# Side-chain chemistry at a nanobody interface with an ASCH domain

A binder at this site must complement both kinds of charge while covering exposed aromatic rings. The target, an ASCH domain-containing protein from the Patescibacteria group, presents lysines and arginines alongside acidic residues, phenylalanine and tyrosine. All structures here, and all gains, losses and neutral effects, are computed rather than measured.

Target sequence: MRHKMKLGSVPFNKIASGTKVIESRLYDEKRQAISIGDEIIFCESDNLNNSFNTIVKDLLRHSSFLELFDSQDTSLFGSTSKDELLAEVRQFYSEEDEHKYGVVGIKVEKMI

Starting nanobody: QVQLVESGGGLVQAGGSLRLSCAVSGRVSKHRALGWFRQAPGKEREFVATIRWYRDITLYADSVKGRFTISRDTAKNMVFLQMNSLKIEDTALYYCAVSRDLDPYFNYRDKEDYYWGQGTQVTVSS

Numbering is sequential along each chain, not by an antibody scheme. Substitutions are always in the binder, whose binding loops are CDR1, CDR2 and CDR3.

## CDR1, CDR2 and the flanks of CDR3

Trial 1 changes histidine 31 to serine in CDR1 and tyrosine 54 to phenylalanine in CDR2. The histidine only grazes target Asp97, and the tyrosine has no stable contact. Versus the starting design, the variant is predicted to be the stronger binder, and it becomes the running best. Ser31 rests against target Tyr93 and hydrogen-bonds to Asp97 and the Ser94 backbone, while Phe54 covers target Phe92, Tyr93 and Ser94. A small hydroxyl and a nonpolar ring plausibly suit this mixed surface, though their contributions are not separated.

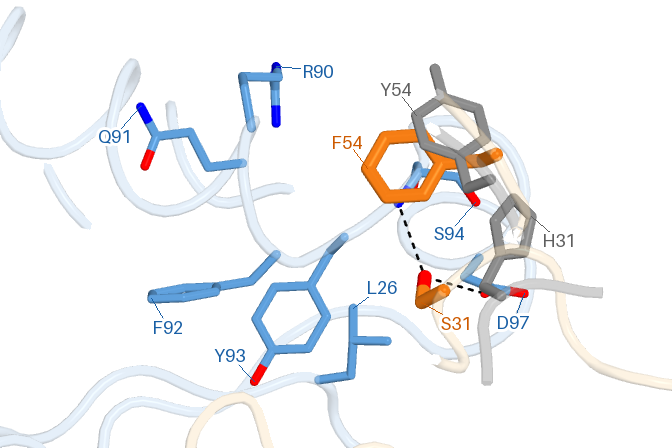
Histidine 31 to serine and tyrosine 54 to phenylalanine near target Phe92, Tyr93 and Asp97, with old side chains gray, new ones orange and target residues blue. Throughout, dashed lines are the polar contacts of just the one model drawn; the text follows the consensus of the predictions, so the two can differ.

Trial 2 changes serine 29 to aspartate, phenylalanine 54 to tyrosine, leucine 102 to arginine and asparagine 107 to tyrosine. In CDR1, Ser29 hydrogen-bonds to target Asp97. In CDR3, Leu102 touches target Asp28 and Tyr101, and Asn107 meets target Leu48 and hydrogen-bonds to the Ser45 backbone. Predicted affinity is lower. Salt bridges join Asp29 to target Lys100 and Arg102 to target Asp28 and Glu29, but Tyr54 loses target Phe92 and Tyr107 merely brushes target Ser45. These losses may outweigh the new charge pairs.

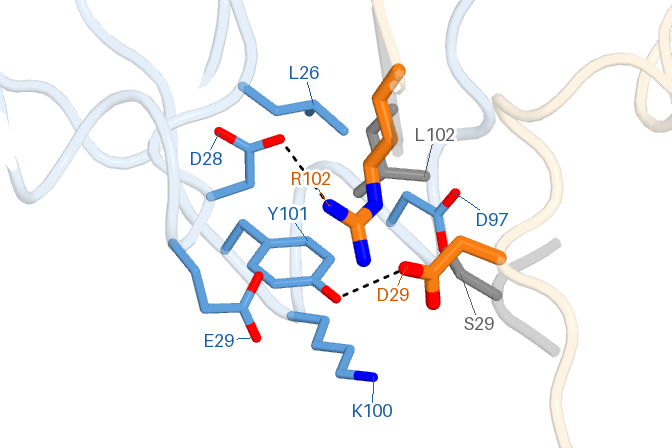
Leucine 102 to arginine and serine 29 to aspartate near target Asp28, Glu29 and Lys100.

Trial 3 changes serine 31 to lysine and asparagine 107 to aspartate, replacing hydrogen-bond partners of target Asp97 and Ser45. The modelled consequence is greatly weakened binding, with no reliable placement of the binder. Lysine may be too long, and aspartate cannot donate a side-chain hydrogen bond as asparagine can.

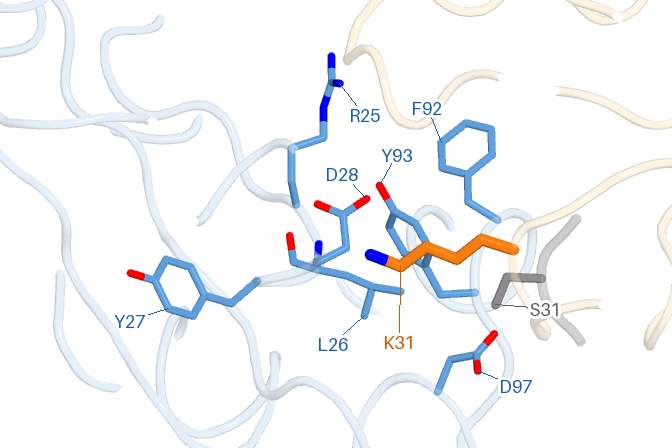
Serine 31 to lysine, overlaid on the earlier design's pose, near target Tyr93 and Asp97.

Trial 4 changes serine 31 to aspartate, alanine 33 to proline, phenylalanine 54 to tyrosine and asparagine 107 to aspartate. Ala33 has no steady partner, whereas the others engage target residues including Tyr93 and Ser45. The expected effect is to reduce binding sharply. The complex is too uncertain for contacts to explain this, although aspartate at 31 could repel target Asp97.

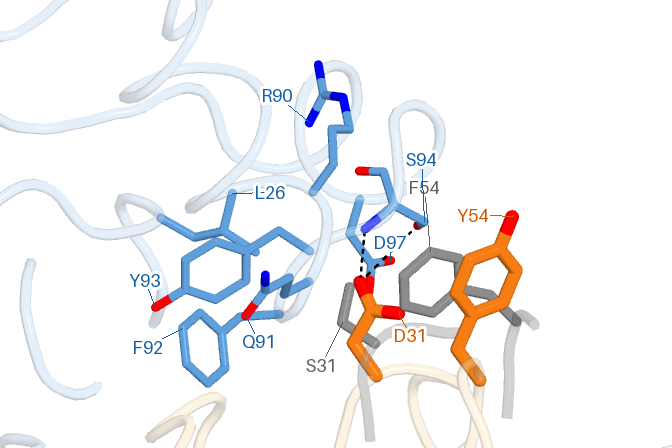
Serine 31 to aspartate and phenylalanine 54 to tyrosine near target Phe92, Tyr93 and Asp97.

Trial 5 changes aspartate 113 to asparagine in CDR3, at a salt bridge with target Lys6. In the model, this leaves binding about as it is, and the substitution is not kept. Asn113 hydrogen-bonds to the same lysine, suggesting that a neutral polar partner suffices.

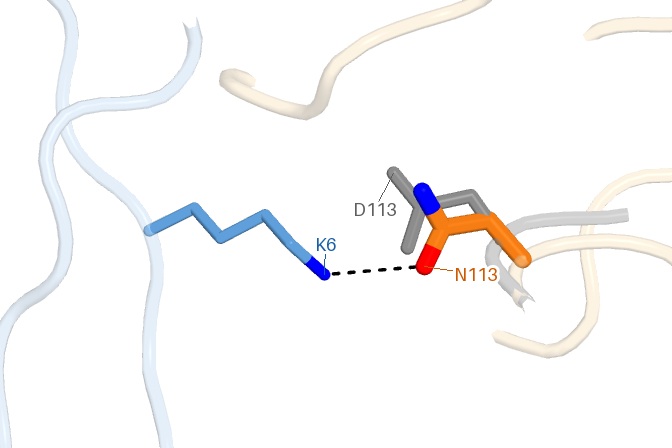
Aspartate 113 to asparagine beside target Lys6.

## The centre of CDR3

Trial 6 changes serine 31 to threonine, aspartate 103 to glutamate, proline 104 to leucine and tyrosine 105 to phenylalanine. Asp103 forms salt bridges with target Arg25, Lys30 and Arg31, and Pro104 nestles against target Arg25, Phe92 and Tyr93. Tyr105 lies across target Lys6, Leu7, Gly8 and Phe92 and hydrogen-bonds to Glu88. The substitutions are predicted to make the nanobody bind far worse. No dependable complex emerges, so the cause is unresolved.

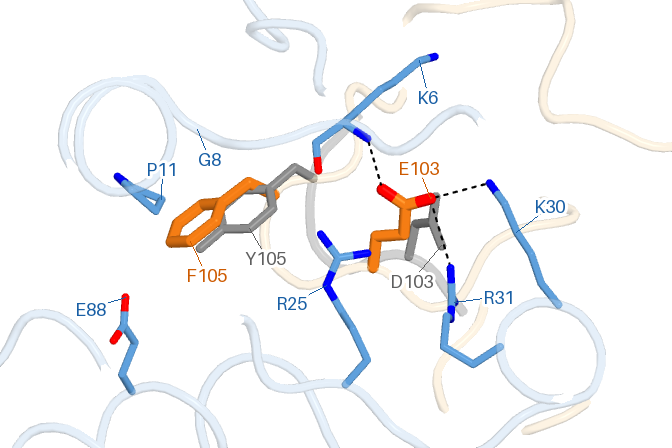
Tyrosine 105 to phenylalanine and aspartate 103 to glutamate near target Arg25, Lys30, Arg31 and Glu88.

Trial 7 changes serine 31 to tyrosine, phenylalanine 54 to leucine, proline 104 to phenylalanine and tyrosine 105 to glutamine. Each original residue touches target Phe92 or Tyr93. Versus the running best, the variant is computed to be much the weaker binder. Its position is uncertain, but redistributing so much bulk plausibly spoils the fit around those rings.

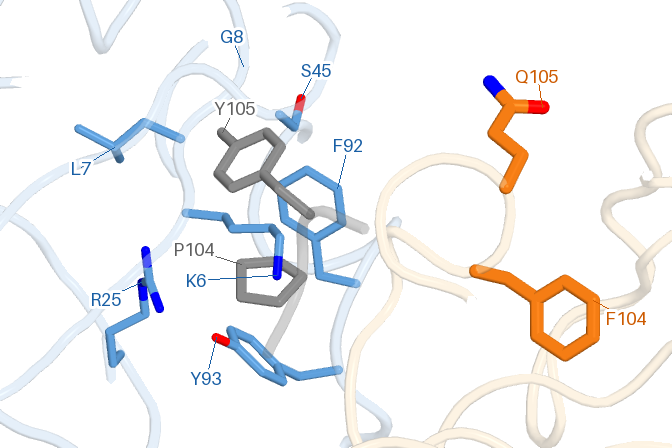
Tyrosine 105 to glutamine and proline 104 to phenylalanine, overlaid on the earlier design's pose, near target Lys6, Arg25 and Phe92.

Trial 8 changes only proline 104 to leucine, against target Arg25, Phe92 and Tyr93. Modelled affinity is lower. Leu104 keeps those neighbours and adds a backbone hydrogen bond with target Tyr93, so the contacts do not readily explain the decline. Proline's compact, rigid ring may help shape the loop.

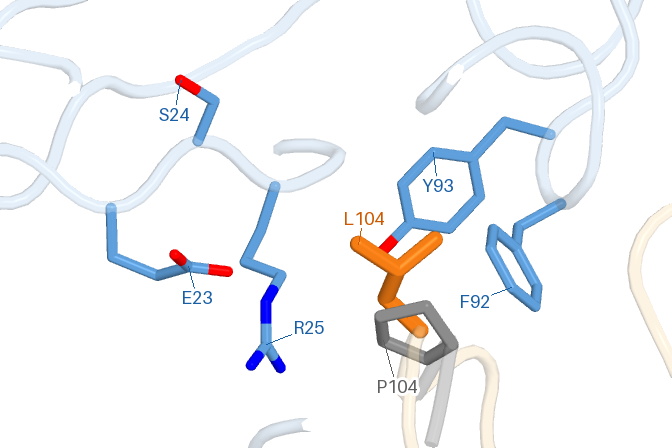
Proline 104 to leucine near target Arg25, Phe92 and Tyr93.

Trial 9 changes proline 104 to aspartate, at the same aromatic patch, and asparagine 107 to glycine, beside target Ser45 and Leu48. The predicted consequence is weakened binding. Asp104 only skims target Phe92, and Gly107 scarcely reaches target Asp46. A carboxylate probably suits the rings poorly, and glycine has no side chain to replace the amide.

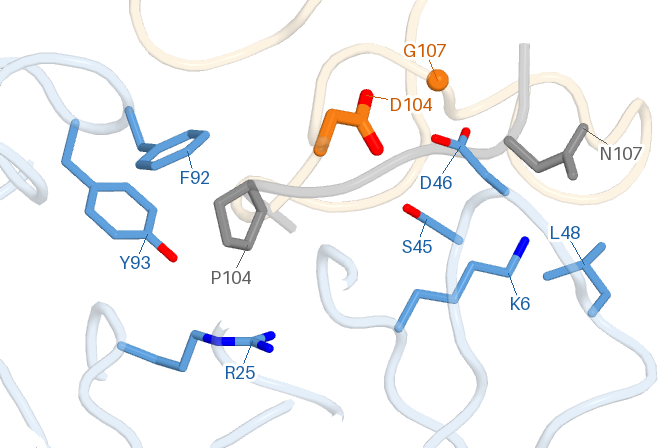
Proline 104 to aspartate and asparagine 107 to glycine near target Ser45, Asp46, Leu48 and Phe92.

Trial 10 changes aspartate 103 to glutamate, opposite target Arg25, Lys30 and Arg31. This does essentially nothing to computed binding, and aspartate stays. Glu103 retains the salt bridges, so charge seems to matter more than length, and this substitution alone is unlikely to explain trial 6.

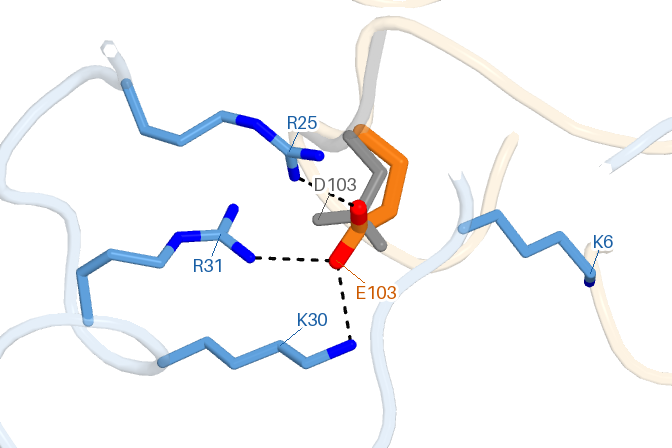
Aspartate 103 to glutamate near target Arg25, Lys30 and Arg31.

## The polar contacts around the centre

Trial 11 changes serine 29 to histidine, arginine 55 to glutamine, leucine 102 to histidine and aspartate 113 to tyrosine. Arg55, in CDR2, lightly touches target Arg90, and the others contact target Asp97, Asp28, Tyr101 and Lys6. In the model, the combination greatly weakens binding. With no trustworthy bound arrangement, the loss cannot be traced to any one substitution.

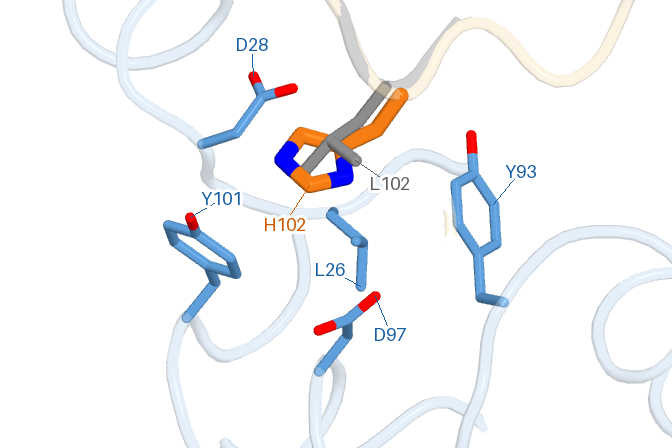
Leucine 102 to histidine near target Leu26, Asp28 and Tyr101.

Trial 12 changes serine 29 to aspartate, lysine 30 to serine, arginine 55 to asparagine and leucine 102 to asparagine. Binder Lys30 leans on target Glu96 and makes a backbone hydrogen bond with Asp97, while the others meet target Asp97, Arg90, Asp28 and Tyr101. The set is predicted to make the nanobody bind better, and all four substitutions are carried forward.

Asp29 forms a salt bridge with target Lys100 and a hydrogen bond with Tyr101, despite the like charge of nearby Asp97. New hydrogen bonds link Ser30 to target Ser94 and Glu96, Asn55 to the target Gln91 backbone, and Asn102 to target Asp28. Short polar groups appear to match this surface. Asp29 also occurs in trial 2, so it does not guarantee a gain.

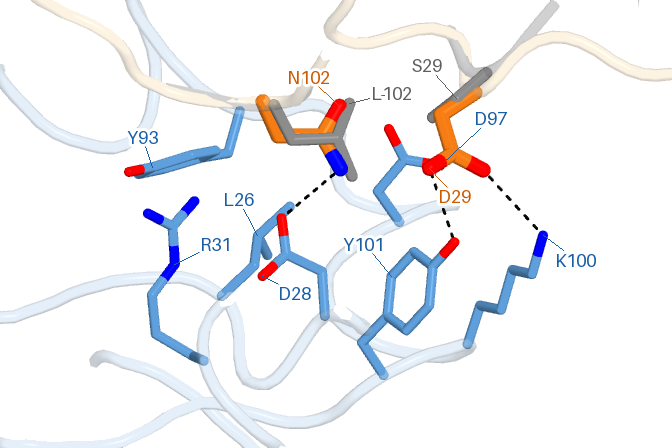
Leucine 102 to asparagine and serine 29 to aspartate near target Asp28, Asp97, Lys100 and Tyr101.

Trial 13 changes tyrosine 114 to phenylalanine, at a CDR3 position without lasting target contact. Versus the running best, the variant is expected to be the stronger binder, and it is kept. Phe114 has no steady partner either. Binder Asp113 gains packing against target Lys6, and binder Tyr105 loses its hydrogen bond to target Glu88. These shifts do not clearly explain the gain, which may be indirect.

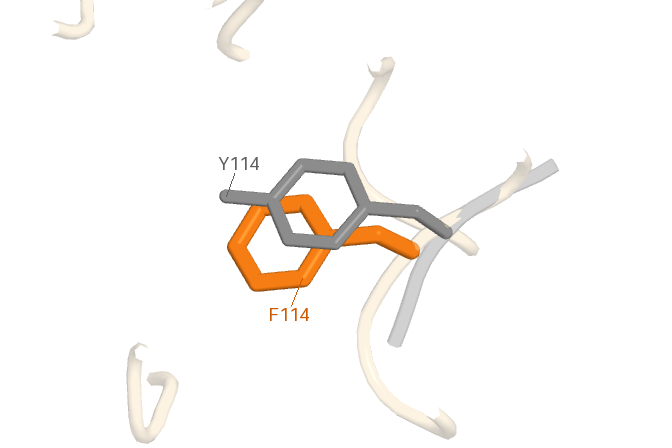
Tyrosine 114 to phenylalanine, with no target residue close enough to draw.

Trial 14 changes aspartate 29 to tyrosine, amid target Asp97, Lys100 and Tyr101. Predicted affinity is far lower. Tyr29 keeps its contacts with target Tyr101 but loses the salt bridge, while the hydrogen bonds of binder Ser30 rearrange and binder Ser31 releases the target Ser94 backbone. Lost charge and added bulk probably both contribute.

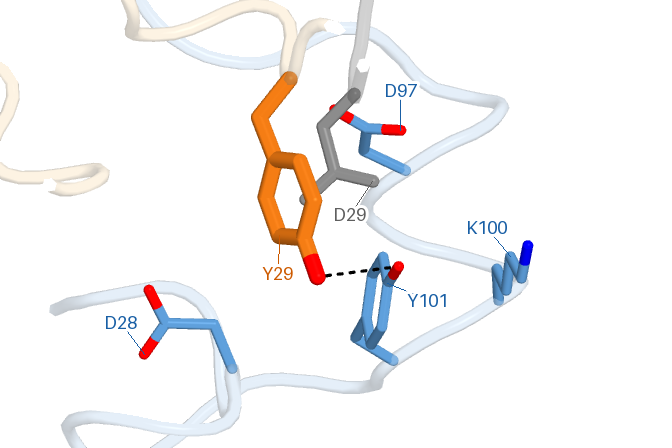
Aspartate 29 to tyrosine near target Asp97, Lys100 and Tyr101.

Trial 15 changes serine 30 to lysine, serine 31 to arginine, phenylalanine 54 to tyrosine and asparagine 102 to leucine. The serines and phenylalanine engage the target between Gln91 and Asp97, and Asn102 meets target Leu26 and Asp28. The computed consequence is severely weakened binding, without a well-defined complex. Long side chains may crowd the space where the serines hydrogen-bond, despite the acidic partners nearby.

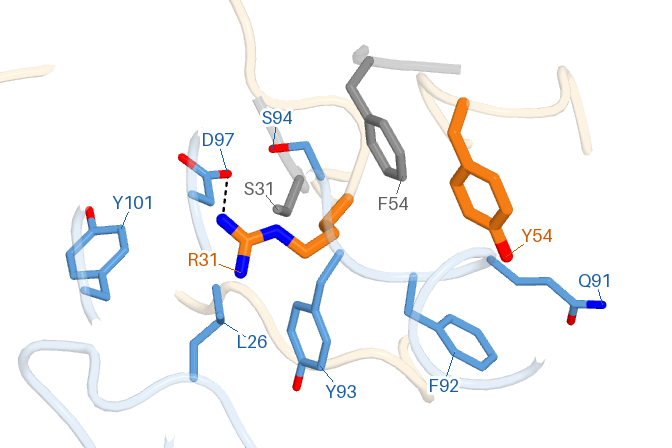
Serine 31 to arginine and phenylalanine 54 to tyrosine near target Phe92, Tyr93, Ser94 and Asp97.

Trial 16 changes isoleucine 57 to asparagine in CDR2, where contact with target Gln91 is marginal. The modelled effect on binding is essentially nil, and isoleucine stays. Asn57 finds no stable partner, consistent with a peripheral position.

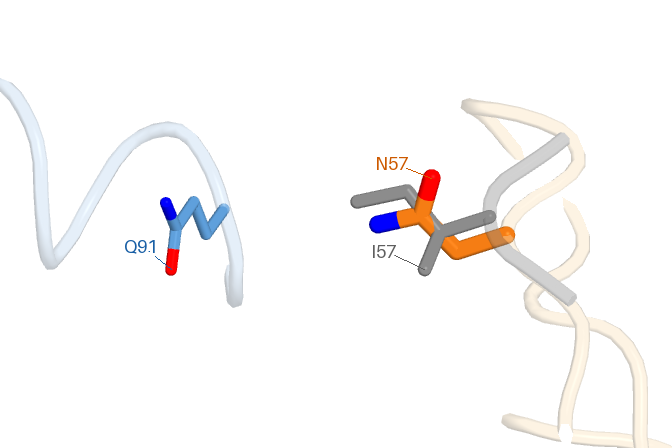
Isoleucine 57 to asparagine near target Gln91.

## The whole interface

The overall best is the design from trial 13, predicted to bind far better than the start. It carries Asp29, Ser30, Ser31, Phe54, Asn55, Asn102 and Phe114, and its interface is modelled with confidence.

Final nanobody: QVQLVESGGGLVQAGGSLRLSCAVSGRVDSSRALGWFRQAPGKEREFVATIRWFNDITLYADSVKGRFTISRDTAKNMVFLQMNSLKIEDTALYYCAVSRDNDPYFNYRDKEDFYWGQGTQVTVSS

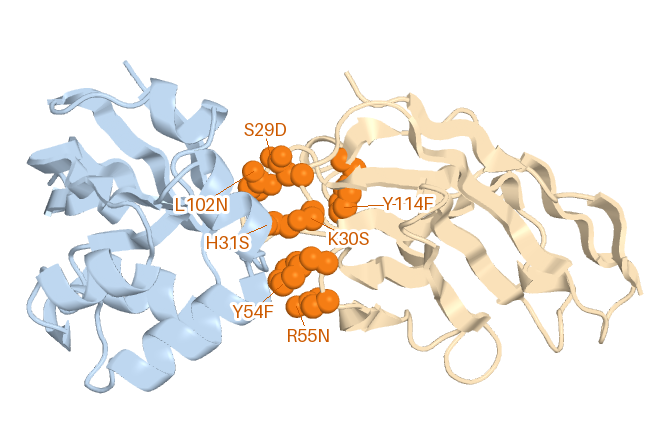
The final complex, with the target pale blue, the binder pale orange and side chains that differ from the start as orange spheres.

The predictions favor a CDR3 with an acid at 103 for target Arg25, Lys30 and Arg31, and with proline at 104 and tyrosine at 105 against target Phe92. Binder Asn107 meets the target Ser45 backbone, while Asp110 and an acid or amide at 113 serve target Lys6. Phenylalanine is preferred to tyrosine at 114, for unclear reasons.

The predictions also favor aspartate at 29 facing target Lys100, serines at 30 and 31, phenylalanine at 54 over the target's aromatic patch, and asparagines at 55 and 102, though most of these are tested only in combination. They argue against tyrosine at 29 and leucine at 104. Larger or charged residues at 31 also look risky, since every variant that replaces Ser31 is predicted to bind far worse, albeit always alongside other substitutions.